Substitution analysis of a minibinder against Coenzyme PQQ synthesis protein D

The target is Coenzyme PQQ synthesis protein D from Pelotomaculum.

Target sequence: MKPDSRYALRAGTRFRHEDFGGIVYQRDADRLHIIRSRLAVRLLTLAGTGTVNEIAAGLAAGSSNEKAVRDRVLEALCRLEELGIIYEIQHLDNAAEGAGMPDLADHRQV

Starting binder sequence: MIEIYTKRLHELLKKAVNKKEIAFITLAILLIEENGKPPTEEEFKDLEKIAEKIEVTIIDFDE

This is the structural model for those sequences.
């Protein structure tokens, strides 16, 4: 996943906070993920609020090892993408605006 | 009323120990939130069948 990209929950994916972390339900895949990683919960909460780089910088701010935090963020996002929970919003390769827009994610609403 | 029902389901979720139990309770909460009302008996039976088949994983990215 590229640092200057944004990411969003895939269409048909529901995320809920829970006391133990969170739950992700993928309706299309009939798959439910029990999220016990605090980092994963924060990344799913922050989806759509900024680019990968902006979110990683915000999470790394004030830490004793900012590079390690950034590396963990990038790894976690790649793992969430591999699981089909999130997808990368591509905007540089889409000269015809909207071709890479996250219409699938918006269609899950209501 | 809906809030009381979902609070009870969340309490049961805290006690759930197996993946199918967790899946069933979670699906019930999601259904209630979508419908705005408690599930019917038919809906519970459908959720039970879905919970039997649903793939449940645990995501723990090295705290």
């Amino acid at each position: 996943m590229k640092p200057d990209s944004r990411y969003a929950l895939r269409a048909g994916t529901r995320f809920r906070h829970e006391d133990f972390g969170g739950i992700v339900y993928q309706r299309d895949a009939d798959r439910l993920h029990i999220i016990r990683s605090r980092l994963a919960v924060r990344l799913l909460t922050l989806a759509g609020t900024g680019t990968v780089n902006e979110i990683a910088a915000g999470l790394a701010a004030g830490s004793s090892n900012e590079k390690a935090v950034r590396d963990r963020v990038l790894e976690a996002l790649c793992r969430l993408e591999e699981l089909g929970i999130i997808y990368e919003i591509q905007h540089l390769d889409n000269a015809a605006e909207g071709a890479g827009m996250p219409d699938l994610a918006d269609h899950r609403q209501v | 009323m809906i809030e009381i029902y979902t609070k009870r389901l969340h309490e049961l979720l805290k006690k759930a120990v197996n993946k199918k139990e967790i899946a069933f309770i979670t699906l019930a909460i999601l259904l209630i939130e979508e419908n705005g009302k408690p599930p019917t008996e038919e809906e519970f039976k459908d959720l039970e069948k879905i919970a039997e088949k649903i793939e449940v994983t645990i995501i723990d990215f090295d705290e």

All structures, and all gains, losses and neutral effects, are computational estimates rather than measurements.

The first mutant, I54->V, shortens a binder loop residue that rests against target Y25, D30, R31 and L32. Predicted affinity annotation: no departure from the reference, the starting design. Valine reaches only D30 and R31, suggesting that the other contacts are dispensable.

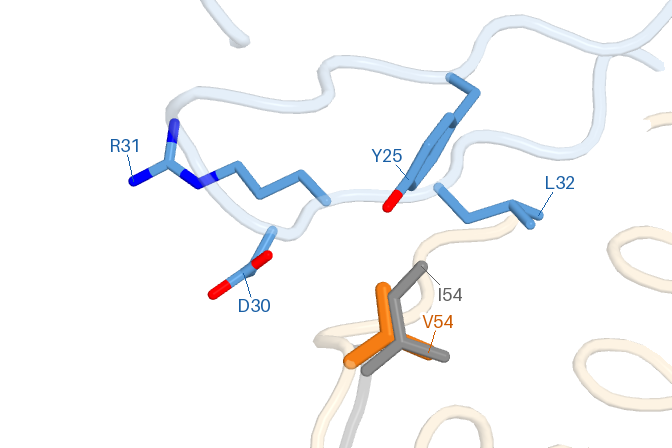
I54->V beside target Y25, D30, R31 and L32, with the old side chain gray, the new one orange and target residues blue. Here and below, any dashes link polar atoms that lie close in one sampled model; a bond that most other predictions lack is treated as absent in the text.

In L30->K + F61->R, binder L30 (helix 2) originally contacts target R16 and Y25, and loop residue F61 lies against target S37, A40, A76, R79 and L80. With both installed, the binder is expected to be inferior. No reliable pose emerges. Repulsion from target arginines is plausible, but neither substitution is isolated.

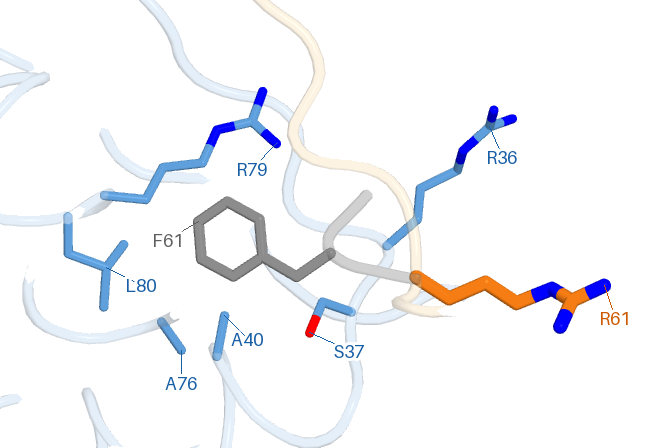
F61->R with target R36, S37, A40, A76, R79 and L80.

L30->E + T57->S changes the same leucine and a binder strand residue that hydrogen-bonds to target H33 and the backbone of L32 and I34. Our computational screen predicts unchanged binding. Serine preserves these bonds, and glutamate forms salt bridges with target R14 and R16. Loss of the binder H10 bond to R16 and the binder E34 bridge to R14 may offset this.

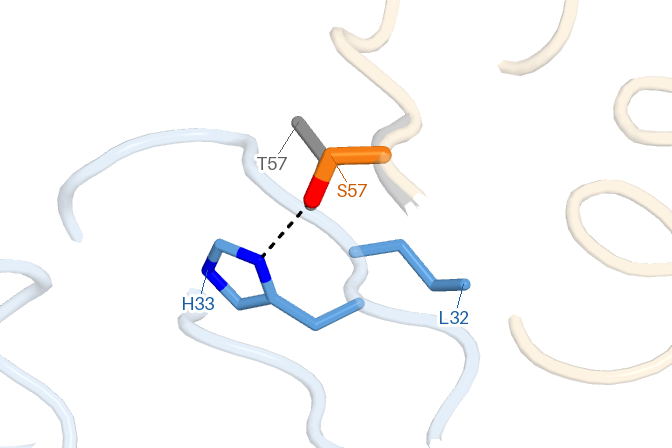
T57->S with target L32 and H33.

E63->Q neutralizes the binder's C-terminal side chain, which grazes target R72. Predicted affinity annotation: level with the reference. Glutamine makes no persistent contact, consistent with a peripheral position.

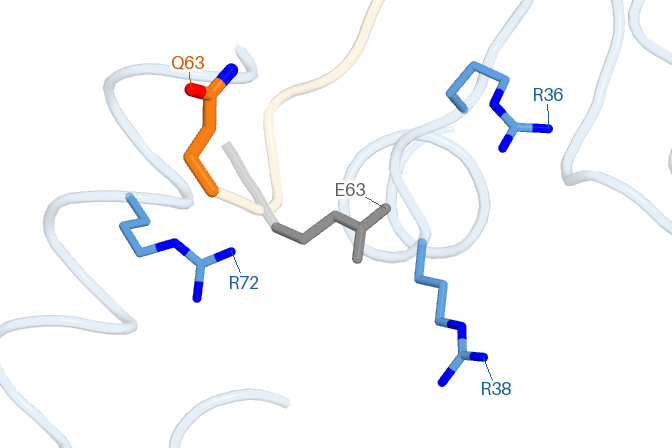
E63->Q with target R36, R38 and R72.

E33->Y replaces a binder helix 2 glutamate that bridges to target R14 and R16. The resulting binder is expected to be equivalent. Tyrosine lies against R16 and binder T26 gains target I34, while binder H10 and K14 lose target R16 and D19, respectively. New packing may compensate for the lost polar interactions.

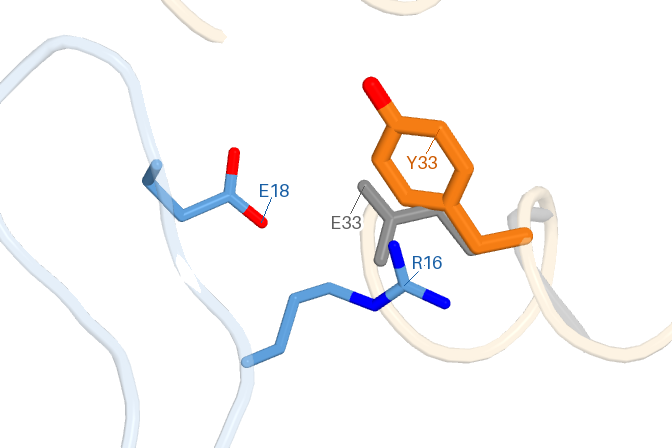
E33->Y with target R16 and E18, the old binder overlaid on the new pose.

E55->Q + V56->E alters the binder strand, where E55 bonds to the backbone of target D30 and L32 and pairs with R31, and V56 contacts target I34. The screen predicts weaker binding. The complex has no dependable pose, perhaps because a salt bridge is removed while a charge arrives at a hydrophobic site.

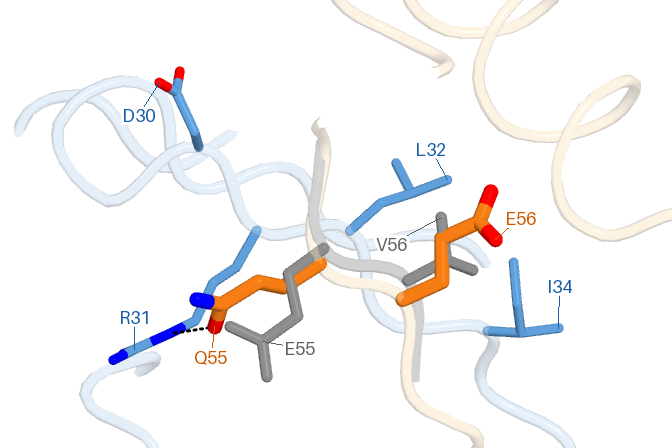
E55->Q + V56->E with target D30, R31, L32 and I34.

L27->H + E34->Q affects binder helix 2, where L27 rests on target Y25 and E34 bridges to target R14 and R27. Predicted affinity annotation: decline from the reference. The binder's placement is uncertain. Poorer hydrophobic packing, lost charge pairing or both could be responsible.

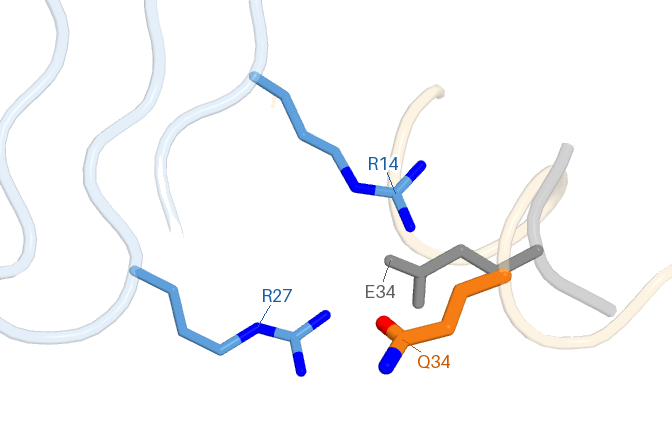
E34->Q with target R14 and R27.

H10->R + E34->D shortens that same glutamate and replaces a binder helix 1 histidine that hydrogen-bonds to target R16 and E18. This binder is expected to be superior and becomes the reference. Aspartate retains only the R14 bridge, and the new arginine sits near the like-charged R16, so the contacts do not explain the gain.

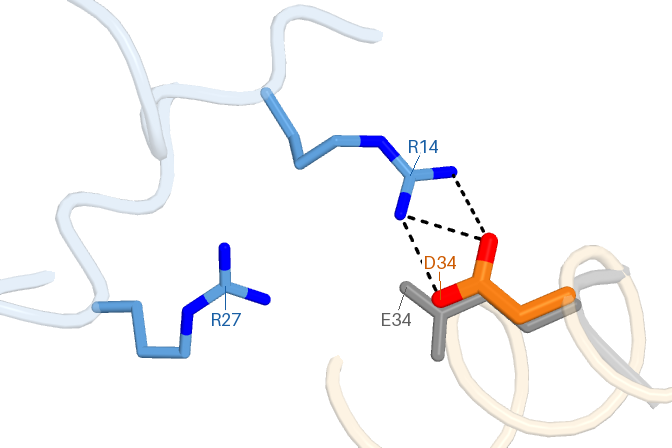
E34->D with target R14 and R27.

L13->M changes a binder helix 1 residue that, in the new reference, contacts target E18 and I23. The screen predicts no change in binding. Methionine keeps both and adds target F20, but this extra packing appears to contribute little.

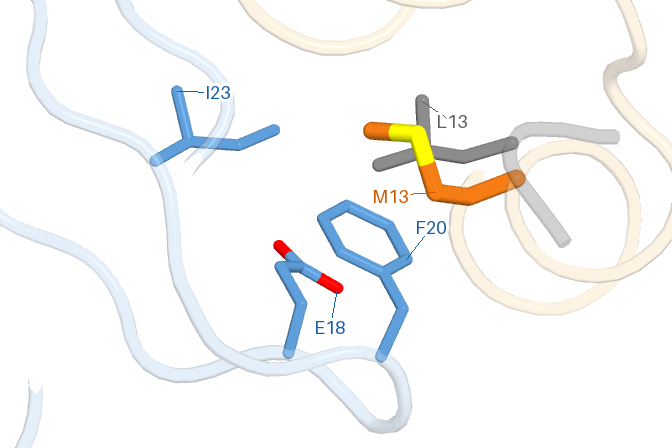
L13->M with target E18, F20 and I23.

L13->E places an acid at the same site, in place of the leucine against target E18 and I23. Predicted affinity annotation: improvement over the reference, which this mutant replaces. Glutamate lies against target F20 and I34 and engages R36 through a salt bridge and a backbone hydrogen bond. Binder L9 gains target E18 and F20, and binder R10 leaves target R16 for D19, although binder K14 loses its D19 bridge. Better charge matching along helix 1 probably underlies the gain.

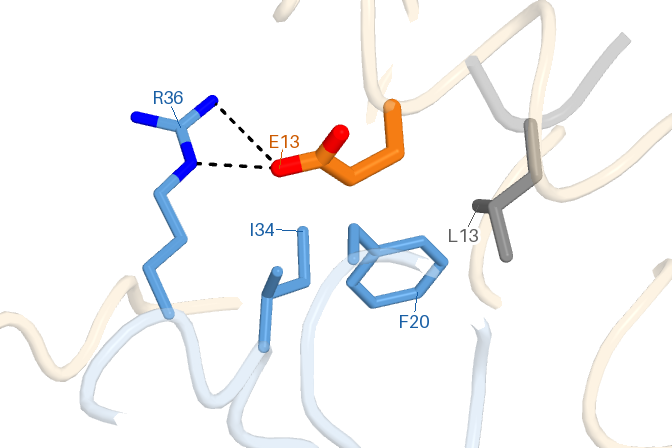
L13->E with target F20, I34 and R36, the old binder overlaid on the new pose.

E33->V + F61->K removes the binder bridges to target R14 and R16, along with the aromatic ring against target S37, A40, A76, R79 and L80. The binder is expected to be superior, and both substitutions are carried forward. Valine only brushes the arginines, lysine lies along target R36, and binder E13, V56 and I58 lose target I34. A new bridge from binder D60 to R36 may help, but neither substitution can be credited alone. A basic residue at position 61 is evidently tolerable, which casts more suspicion on the earlier L30->K.

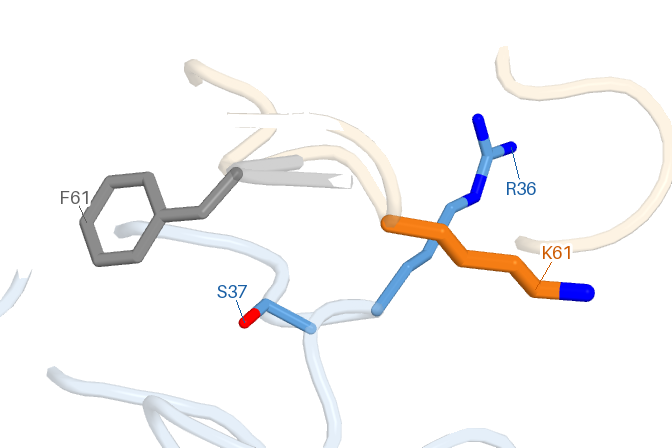
F61->K with target R36 and S37, the old binder overlaid on the new pose.

In L9->V + E13->K, binder L9 originally contacts target E18 and F20, and E13 contacts F20 and bonds to target R36. The screen predicts much weaker binding. Valine keeps only F20, and lysine scarcely reaches R36. Charge reversal beside this arginine is the likely cause, in keeping with L13->E, though the smaller valine may contribute.

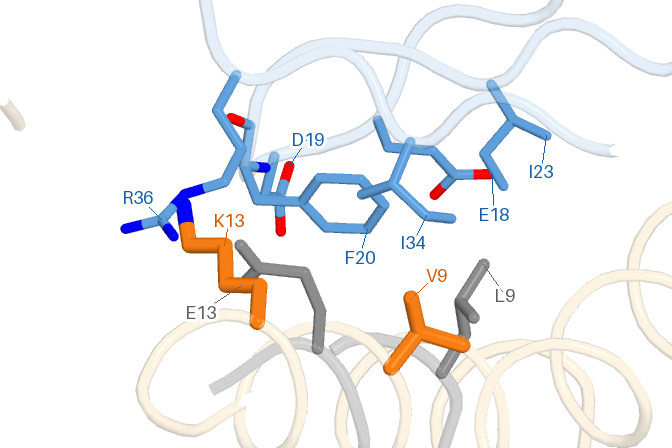
L9->V + E13->K with target E18, D19, F20, I23, I34 and R36.

T26->A + D60->N changes a binder helix 2 residue resting on target I23 and L32, and the loop aspartate paired with target R36. Predicted affinity annotation: large decline from the reference. Alanine keeps both contacts, whereas asparagine merely skims target R36 and S37, and binder R10 loses its bridge to target D19. The lost charge pairs offer the simplest explanation, although looser packing by alanine cannot be excluded.

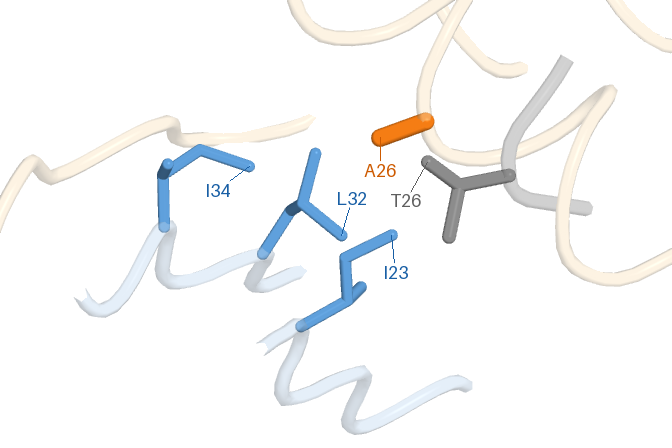
T26->A with target I23, L32 and I34.

I50->E + E63->Q involves binder I50 (helix 3), which grazes target Y25, and E63, which now rests on target R79. An equivalent binder is expected. Neither new residue holds a contact, suggesting that both positions are marginal.

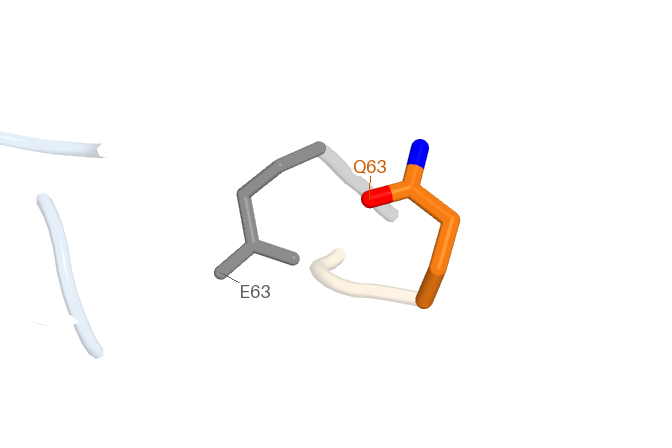
E63->Q, the old binder overlaid on the new pose, with no target residue near enough to draw.

V17->T + I59->M changes a binder loop residue without lasting contacts and a strand residue that touches target H33, I35 and L83 and bonds to the backbone of I34, R36 and S37. The screen predicts unchanged binding. Threonine remains unengaged. Methionine keeps the I34 and R36 bonds and contacts target I35, A40, R79 and L80, apparently trading one hydrophobic fit for another.

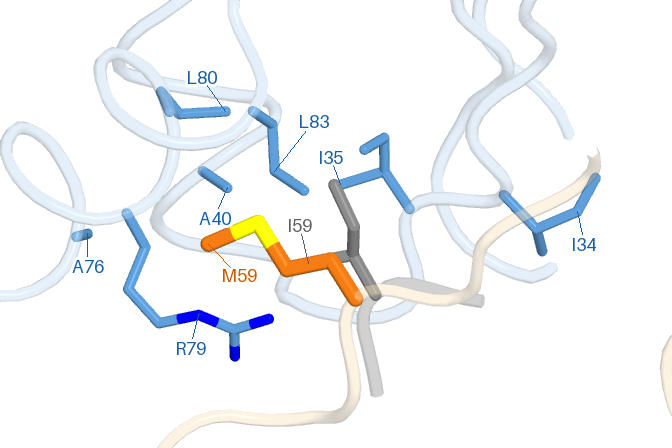
I59->M with target I34, I35, A40, A76, R79, L80 and L83.

K53->N removes a salt bridge from binder helix 3 to target D30. Predicted affinity annotation: no departure from the reference. Asparagine only brushes D30, while binder E55 gains packing against target R31. The bridge thus seems dispensable.

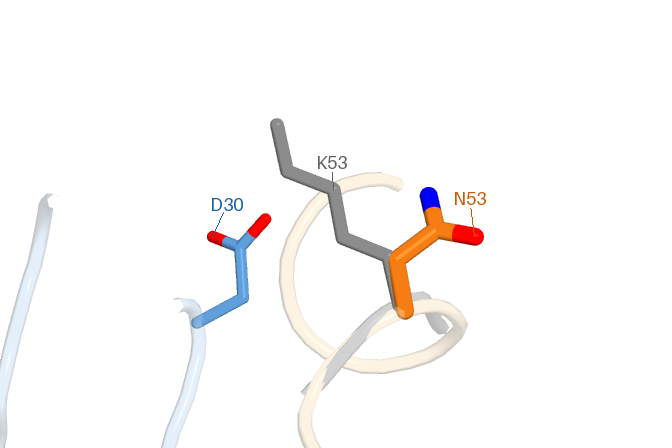
K53->N with target D30.

K14->E + D34->E changes a binder helix 1 lysine that grazes target R36 and the aspartate paired with target R14. The binder is expected to be markedly inferior. E14 still hardly touches R36, E34 holds no contact, and binder I59 loses target H33. Loss of the R14 bridge may matter, but glutamate forms it in the starting design, so any length preference depends on context. Repulsion between E14 and target D19 is also possible.

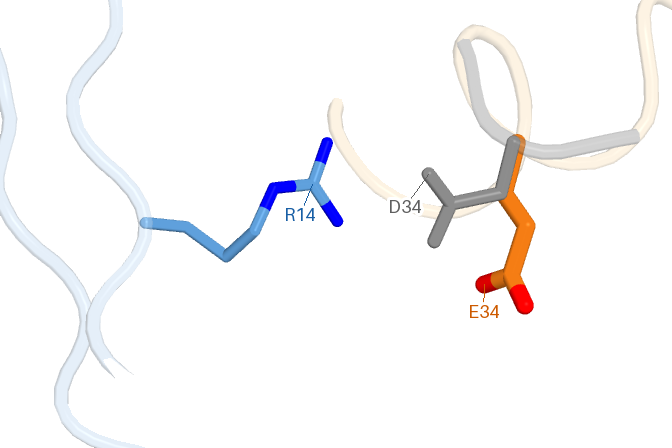
D34->E with target R14.

The best design carries H10->R + L13->E + E33->V + E34->D + F61->K. It has a confidently modelled interface and is predicted to bind far better than the starting design.

Final binder sequence: MIEIYTKRLRELEKKAVNKKEIAFITLAILLIVDNGKPPTEEEFKDLEKIAEKIEVTIIDKDE

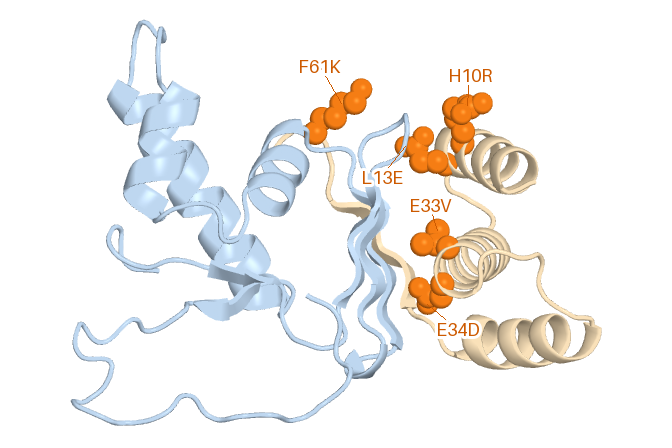
The final complex, with the target pale blue, the binder pale orange and side chains differing from the start as orange spheres.

Overall, the predictions favor a binder whose residues 55 to 59 pair with the target backbone from D30 to S37, with hydrophobic side chains at 56 and 59. Binder L9, I22, T26, L27 and L30 supply packing against target F20, I34, I23, L32 and Y25. Around this core, the models favor acids at binder 13 and 60 for target R36, aspartate at 34 for target R14, and arginine at 10 for target D19. Binder positions 17, 50, 53, 54 and 63 tolerate the substitutions tried, and 33 and 61 need neither an acid nor an aromatic ring, respectively. The changes to avoid, all inferred from paired substitutions, are lysine at 13 or 30, neutralizing 34 or 60, an acid at 14, and polar replacements at 27 or 56.